# Fitting an antibody to a helix and its neighboring loop

A tyrosine stands out on a helix crowded with acidic side chains. Beyond it lie a valine and an alanine, and then a short loop runs into a strand. This patch of an iron-only hydrogenase system regulator from the Terrabacteria group was the site for an antibody Fv design.

Target sequence: MYSIMAVKVEERVAKAPDLQEILTEHGCIIKTRVGLHETDAERCSMNGIIILHLHGEKEEFQKLYDEIVALDGITPKFIEF

Starting design: VH: QVQLVQSGAEVKKPGASVKVSCKASGYTFNNQLISWVRQAPGQGLEWMGWIMTDDGNTNYAQKLQGRVTMTTDTSTSTAYMELRSLRSDDTAVYYCARAEGTNLVVFSLWGRGTLVTVSS VL: DIQMTQSPSSVSASVGDRVTITCRASQGIKNKLAWYQQKPGKAPKLLIYAADKLQSGVPSRFSGSGSGTDFTLTISSLQPEDFATYYCQQHKTAPVTFGGGTKVEIK

Folding the sequences together gives this model.
Amino acid sequence: MYSIMAVKVEERVAKAPDLQEILTEHGCIIKTRVGLHETDAERCSMNGIIILHLHGEKEEFQKLYDEIVALDGITPKFIEF
Amino acid sequence: QVQLVQSGAEVKKPGASVKVSCKASGYTFNNQLISWVRQAPGQGLEWMGWIMTDDGNTNYAQKLQGRVTMTTDTSTSTAYMELRSLRSDDTAVYYCARAEGTNLVVFSLWGRGTLVTVSS
Amino acid sequence: DIQMTQSPSSVSASVGDRVTITCRASQGIKNKLAWYQQKPGKAPKLLIYAADKLQSGVPSRFSGSGSGTDFTLTISSLQPEDFATYYCQQHKTAPVTFGGGTKVEIK
Repeated sequence: MYSIMAVKVEERVAKAPDLQEILTEHGCIIKTRVGLHETDAERCSMNGIIILHLHGEKEEFQKLYDEIVALDGITPKFIEF
Repeated sequence: QVQLVQSGAEVKKPGASVKVSCKASGYTFNNQLISWVRQAPGQGLEWMGWIMTDDGNTNYAQKLQGRVTMTTDTSTSTAYMELRSLRSDDTAVYYCARAEGTNLVVFSLWGRGTLVTVSS
Repeated sequence: DIQMTQSPSSVSASVGDRVTITCRASQGIKNKLAWYQQKPGKAPKLLIYAADKLQSGVPSRFSGSGSGTDFTLTISSLQPEDFATYYCQQHKTAPVTFGGGTKVEIK
């Protein structure tokens, strides 16, 4: 099955090394990831949104969510239509 | 003052259910990861689960799966934990807890606890 | 699940003593470890998170160290208000797990 998860990364944690490790560990269910961030002229920040297109089982999607939601300054949300 | 205010102590019989409330005051309730932690008399701390207030997403401890339900009511800034099919070994103090200002599962803010006694 | 093993289960100490409590995780948790103090009839109080970060308002006699699987809470000079039970907690992944606790008692 497929799911979409949006992941918001606050400015103060923009490098997000723990998030990158988690995404790598769950790479088998991540079909596509797209980074969306502001690059406007006053920017010194690298905060943004990562969109994950997932393929797998609901239990696998939930495990990924649970690992991400426990990170400081990083908020996951499932997108349902 | 930032506080988590819990409902009062309860006495229940085996097989009954209990629903404990946890009202947030002094800050915004949205986008919070609220955990429930219990402690049986003379015992250590046991994490029961969490709920994300924004989307209602939950994670329950495997031991309690099927018996526990966590909910929120954003209009009253209140989280609820319901435990069904009570047994004598569910006698414990039940805490709600969260990280202040983040979703980190590090509990800087705790309710005072709700004693639930299950006896025949 | 990540099991947290705490030792000792209790320690008798005098005011002014240096007290050391250890916590071992069953698998690597990086620095994602917190320490709590709990007094009878009260909710736990966060002392330390991320292994060595002191929570705001916590006295500097409390310190934490360690990474990976082995962690230590140190009270450099025990005070009367420090007689309590201490718990470690990993905050790397769900399910959230606590150590069994260490009771610090007056000698």

All structures here were modelled, and every binding effect was predicted from those models rather than measured. Numbering runs sequentially along each chain. Each variant was built on, and compared with, the working design, meaning the best one so far.

## The heavy-chain loops along the helix and strand

The first variant combined heavy-chain D55W and N103K. Asp55 had hydrogen-bonded to the target's Tyr65, while Asn103 brushed its Val69, Ala70, Ile74 and Thr75. Introducing the pair was predicted to lower binding sharply. No reliable pose emerged, so the cause stayed unclear, though either larger side chain may have been hard to accommodate. The starting design stayed.

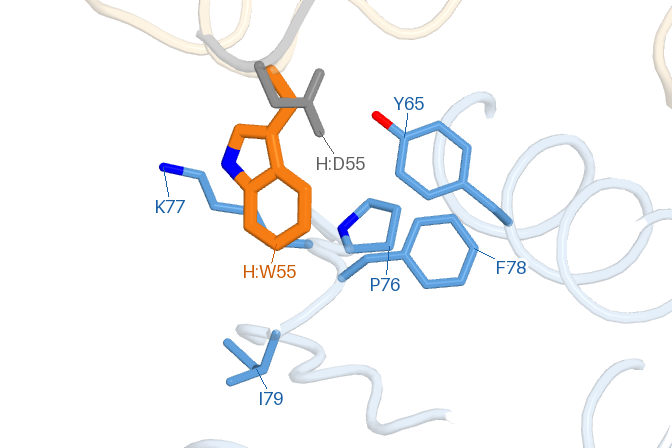
Heavy-chain D55W laid onto the earlier pose near target Tyr65 and Lys77, with the old side chain gray, the new one orange and target residues blue. Throughout, dashed lines are the polar contacts of just the one model drawn; the text counts only contacts that most of the models share.

Next came heavy-chain T102S with light-chain P95L. Thr102 had grazed the target's Arg12 and Asp72, and Pro95 had no steady contact. The predicted effect was favorable, and this became the working design. Ser102 hydrogen-bonded to both target residues and made a backbone-to-backbone bond with Gly73. Leu95 had no lasting contact, but neighboring light-chain Ala94 gained a backbone bond with target Asp66. Shedding a methyl group may have let the heavy-chain loop settle closer, although either substitution could have contributed.

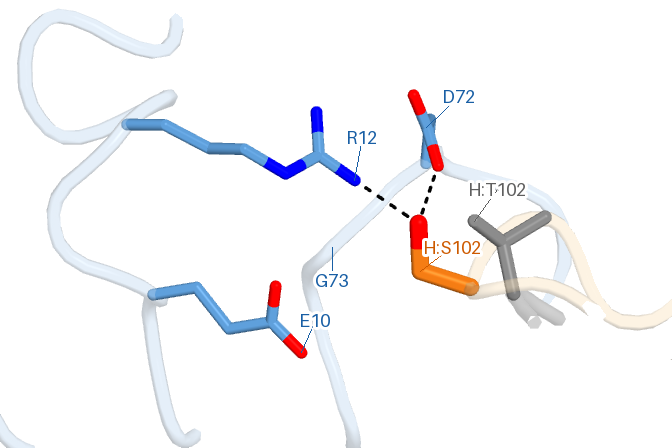
Heavy-chain T102S beside target Arg12, Asp72 and Gly73.

Heavy-chain N57I replaced an asparagine that lay against target Tyr65. I'd call it neutral for predicted binding, and it was not kept. The isoleucine only skimmed the ring, and heavy-chain Leu33 lost contact with target Val69. Extra hydrophobicity apparently bought nothing here.

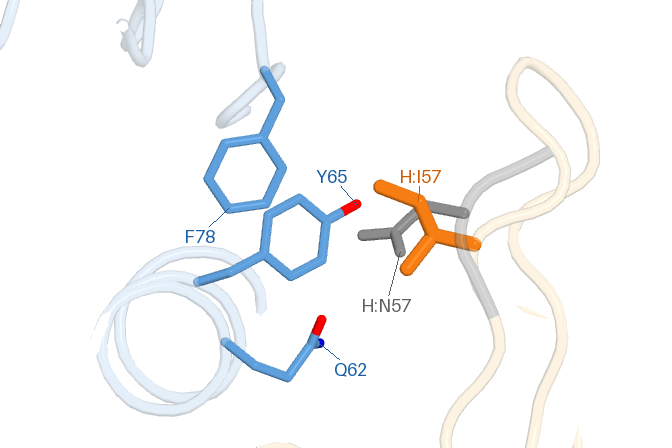
Heavy-chain N57I near target Gln62, Tyr65 and Phe78.

Heavy-chain N31R and D54E arrived together. Asn31 had hardly reached target Thr75, whereas Asp54 formed a salt bridge with target Lys77. The model indicated improved binding, and both were carried forward. In a shifted pose, Arg31 rested on target Gly73 and hydrogen-bonded to Thr75 and the backbone of Ile74, while Glu54 had no steady partner. Arginine's reach and multiple hydrogen-bond donors suit exposed backbone oxygens, making it the likelier contributor, though it was not tested alone.

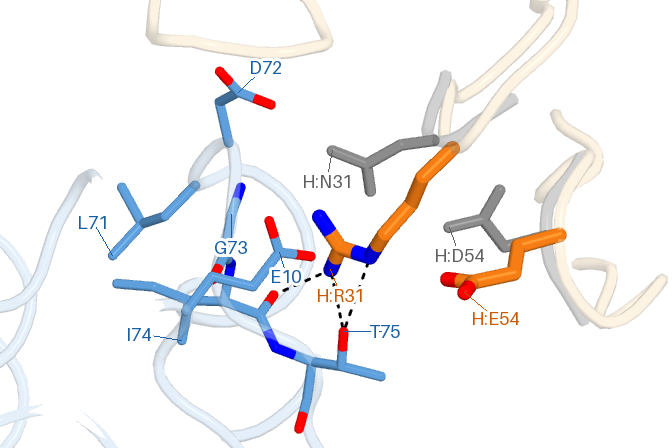
Heavy-chain N31R and D54E, with the old binder laid onto the new pose, near target Gly73, Ile74 and Thr75.

Heavy-chain M52F changed a methionine with no consistent target contact. Introducing it was predicted to lower binding, so methionine stayed. The phenylalanine did pack against target Val69 and Thr75, but the pose moved, and heavy-chain Ser102 and Leu104 lost backbone bonds to target Asp72 and Ala70. The rigid ring seemed to gain its contacts at its neighbors' expense.

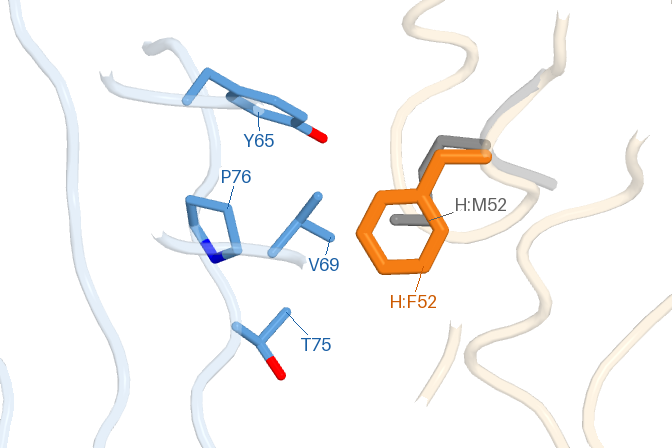
Heavy-chain M52F, with the old binder laid onto the new pose, beside target Val69 and Thr75.

## Around the Ala70 turn and Asp66

Heavy-chain R31D was paired with heavy-chain L104P. Arg31 had engaged target Gly73, Ile74 and Thr75. Leu104 had packed against target Ala70, Leu71 and Asp72, with a backbone bond to Ala70. The predicted effect was strongly unfavorable, and the pair was dropped. Asp31 made no steady contact, and Pro104 kept some packing but lost the backbone bond. Proline has no backbone NH to donate, and aspartate cannot replace arginine's donors, so both were plausible culprits.

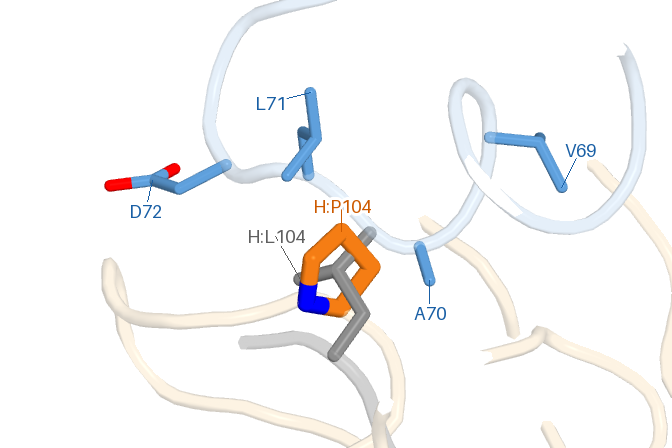
Heavy-chain L104P against target Ala70, Leu71 and Asp72.

Heavy-chain L104W then changed that same leucine alone. I'd call it a heavy loser for predicted binding, and leucine remained. Tryptophan preserved the backbone bond to target Ala70 but packed only on Asp72, while heavy-chain Arg31 lost its bond to target Ile74. The broad ring probably fitted this turn poorly, and the backbone bond alone was not enough.

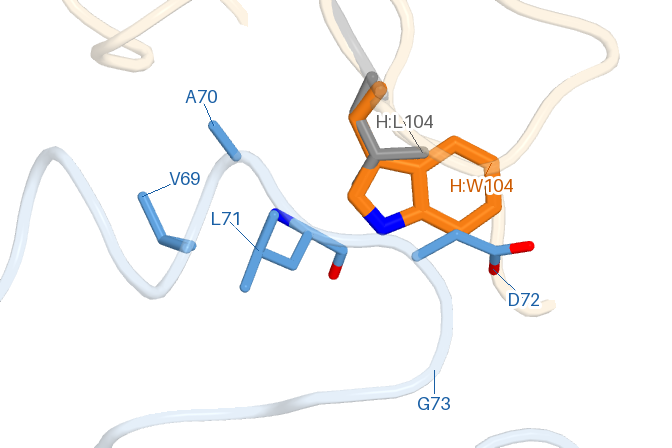
Heavy-chain L104W beside target Ala70, Leu71 and Asp72.

Heavy-chain N59R replaced an asparagine that hydrogen-bonded to target Asp66. The model gave improved binding, and the variant became the working design. Arg59 formed a salt bridge with Asp66 and lay against target Gln62. Pairing opposite charges likely outweighed the loss of light-chain packing, by Thr93 on target Glu67 and Leu95 on Asp66.

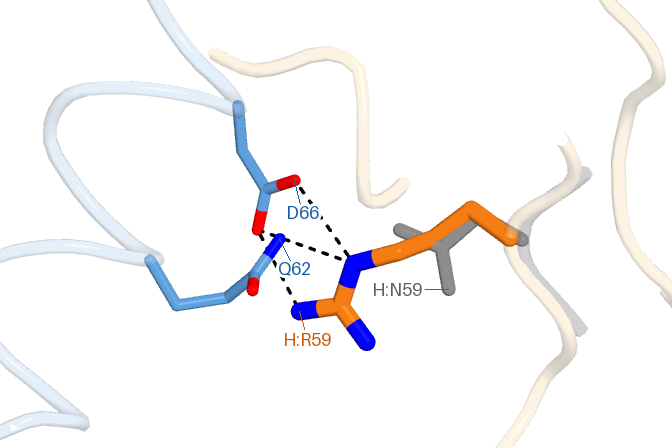
Heavy-chain N59R near target Gln62 and Asp66.

Heavy-chain L104Y came with light-chain K30R. Leu104 still sat across target Ala70 to Asp72, and Lys30 formed salt bridges with target Glu21 and Glu25. Introducing the two was predicted to lower binding, and neither was kept. Arg30 maintained both bridges, but Tyr104 touched only Asp72 and lost the backbone bond to Ala70. The resemblance to tryptophan made the ring the stronger suspect.

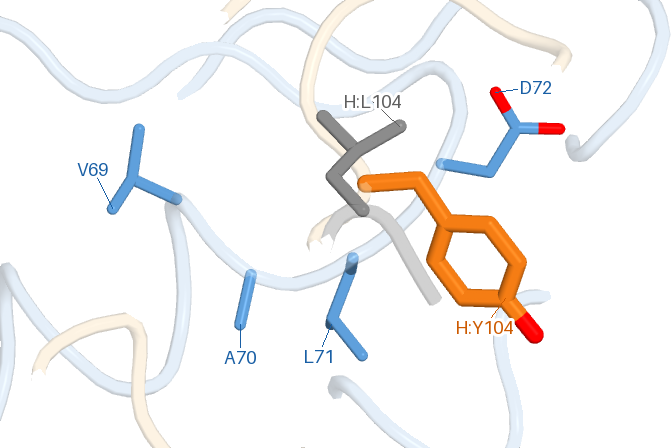
Heavy-chain L104Y alongside target Ala70, Leu71 and Asp72.

Heavy-chain R31D returned, this time with heavy-chain L104R. Arg31 had been bonding to target Thr75 and the backbones of Leu71 and Ile74, with Leu104 anchored at Ala70. The predicted effect was about neutral, leaving the working design unchanged. Asp31 sat near the like-charged target Glu10, but Arg104 took over all three of Arg31's partners, bonded to the Val69 backbone too, and kept the Ala70 backbone bond. One arginine apparently stood in for the other. It also suggested that position 104 could accept a long side chain if it was flexible and found polar partners.

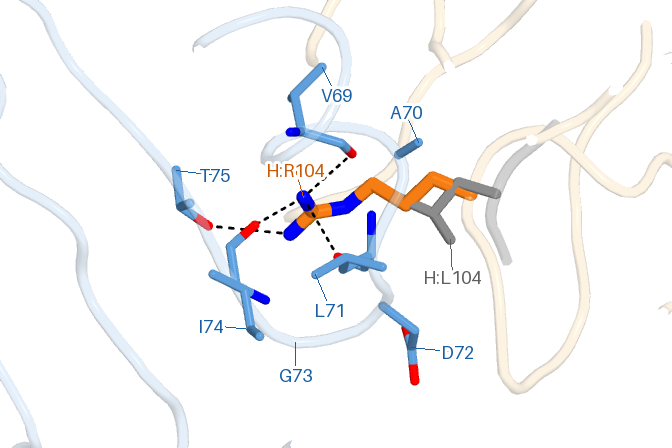
Heavy-chain L104R among target Val69, Ala70, Leu71, Ile74 and Thr75.

## The helix face from Gln62 to Ala70

Heavy-chain N57V and V105F changed, respectively, a hydrogen-bond partner of target Tyr65 and a residue just touching target Ala70. I'd call the combination a major loser for predicted binding, and it was discarded. Val57 packed on target Tyr65 and Phe78, and Phe105 on Val69 and Ala70. However, the pose shifted, costing heavy-chain Arg31 and Ser102 their bonds to the target backbone. Since isoleucine had been tolerated at 57 earlier, the bulky phenylalanine seemed more likely responsible.

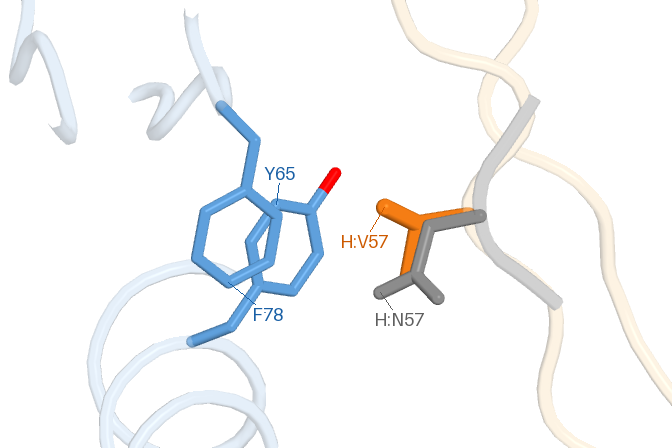
Heavy-chain N57V, with the old binder laid onto the new pose, near target Tyr65 and Phe78.

Heavy-chain W50K and R59E replaced the tryptophan on target Val69 and the arginine paired with target Asp66. The model indicated severely impaired binding, so both original residues stayed. There was no trustworthy pose to inspect. Placing an acid opposite Asp66 and a charge against Val69 could each have hurt.

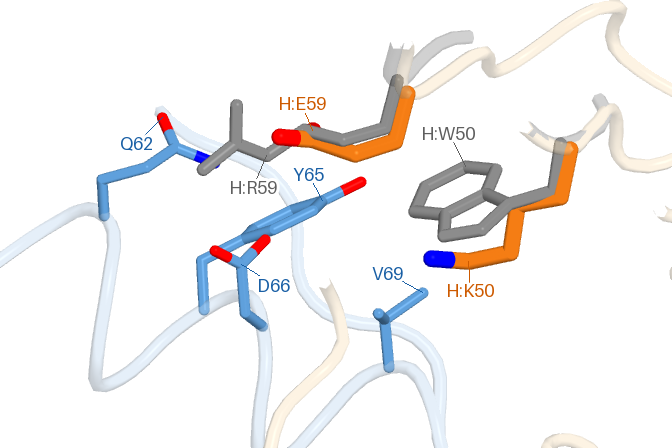
Heavy-chain R59E and W50K laid onto the earlier pose near target Gln62, Asp66 and Val69.

Heavy-chain L104P was next combined with light-chain T93L. Leu104 had held the target's Ala70 turn, and Thr93 rested on target Asp66. Introducing them was predicted to lower binding greatly, and they were set aside. Leu93 packed on target Glu67 instead. Pro104 again lacked the Ala70 backbone bond, and heavy-chain Arg31 and Ser102 lost their backbone partners. This repeat pointed toward proline, though neither variant isolated it.

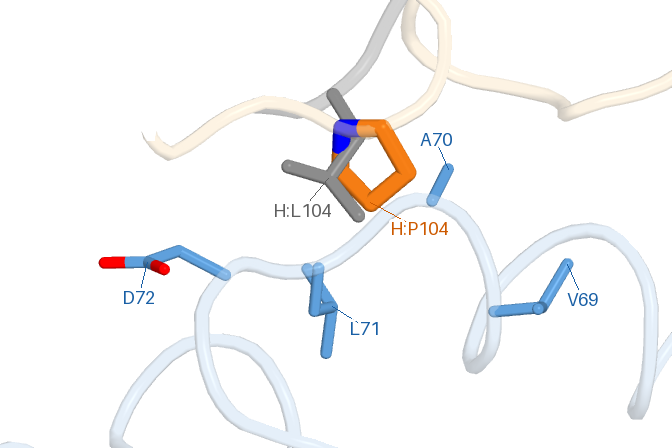
Heavy-chain L104P near target Val69, Ala70, Leu71 and Asp72.

## The edges of the interface

Heavy-chain L33N and E54V altered two glancing contacts: Leu33 with target Val69, and Glu54 with target Lys8 and Thr75. The predicted effect was unfavorable, and the pair was not adopted. Neither new residue held a contact, and heavy-chain Arg31 lost all three hydrogen bonds. Leu33 may have helped position that arginine's loop, but the contacts did not reveal which substitution disturbed it.

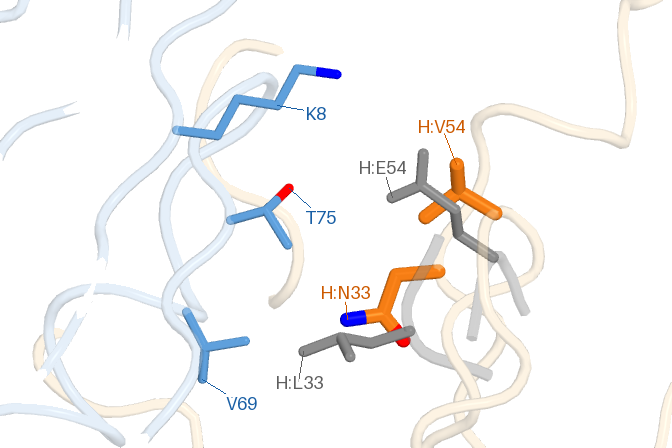
Heavy-chain E54V and L33N near target Lys8, Val69 and Thr75.

Heavy-chain W50I accompanied light-chain T93Y. Trp50 had covered target Val69, and Thr93 had touched target Asp66. I'd call this a big loser for predicted binding, and the working design stood. Tyr93 reached target Lys63 and Glu67, but Ile50 had no stable contact, and light-chain Ala94 came off target Ala70. Isoleucine was probably too short to replace the tryptophan, though the tyrosine may have shared the blame.

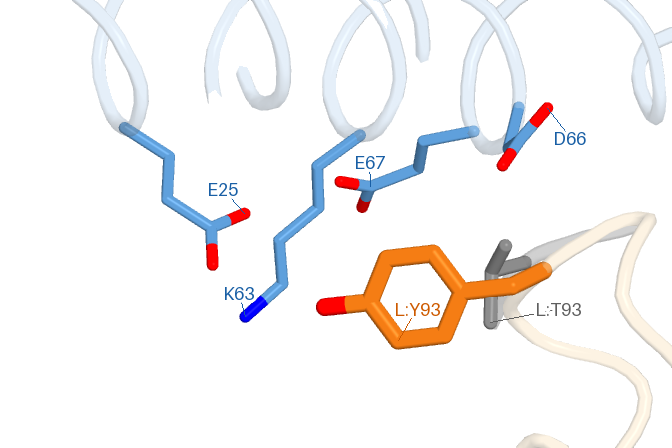
Light-chain T93Y near target Lys63, Asp66 and Glu67.

Heavy-chain E54D restored the starting residue where glutamate had brushed target Lys8 and Thr75. The model left binding essentially unaltered, and Glu54 was retained. Asp54 found no steady partner and did not recover its bridge to target Lys77. The two acids looked interchangeable, supporting the inference that N31R had driven their earlier joint gain.

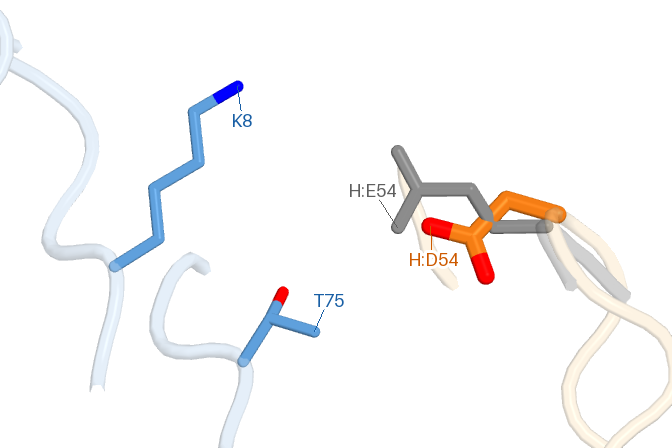
Heavy-chain E54D near target Lys8 and Thr75.

## What the target wants

The best design carried heavy-chain N31R, D54E, N59R and T102S, plus light-chain P95L. Its predicted binding was far better than the start's, with a confidently modelled interface.

Final design: VH: QVQLVQSGAEVKKPGASVKVSCKASGYTFNRQLISWVRQAPGQGLEWMGWIMTEDGNTRYAQKLQGRVTMTTDTSTSTAYMELRSLRSDDTAVYYCARAEGSNLVVFSLWGRGTLVTVSS VL: DIQMTQSPSSVSASVGDRVTITCRASQGIKNKLAWYQQKPGKAPKLLIYAADKLQSGVPSRFSGSGSGTDFTLTISSLQPEDFATYYCQQHKTALVTFGGGTKVEIK

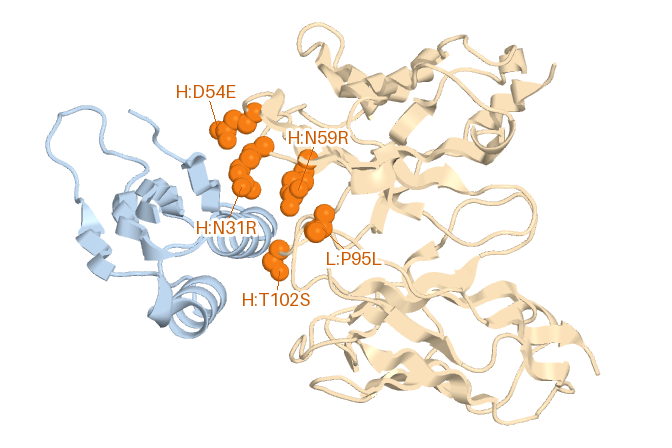
The final complex, with the target pale blue, the binder pale orange and side chains that differ from the start as orange spheres.

The predictions favor hydrogen bonds to the target's exposed backbone from Ala70 to Ile74. That means an arginine reaching Leu71, Ile74 and Thr75, supplied by heavy-chain position 31 or, in one variant, 104. It also means a small serine at heavy-chain 102, and a residue at 104 that keeps its backbone NH and fits the turn, as leucine did.

Along the helix, they favor heavy-chain Arg59 opposite Asp66 and keeping heavy-chain Trp50 over Val69. The final model also paired light-chain Lys30, Lys32 and Lys92 with the target's acidic Asp18, Glu21, Glu25 and Glu67, and heavy-chain Asp55 with target Lys77. Heavy-chain 54 accepted either acid, and 57 tolerated isoleucine.

The predictions argue against proline or aromatic rings at heavy-chain 104, phenylalanine at heavy-chain 52 and probably 105, and probably an acid facing Asp66. Added packing tended to be a poor trade when it displaced the bonds to the target's backbone.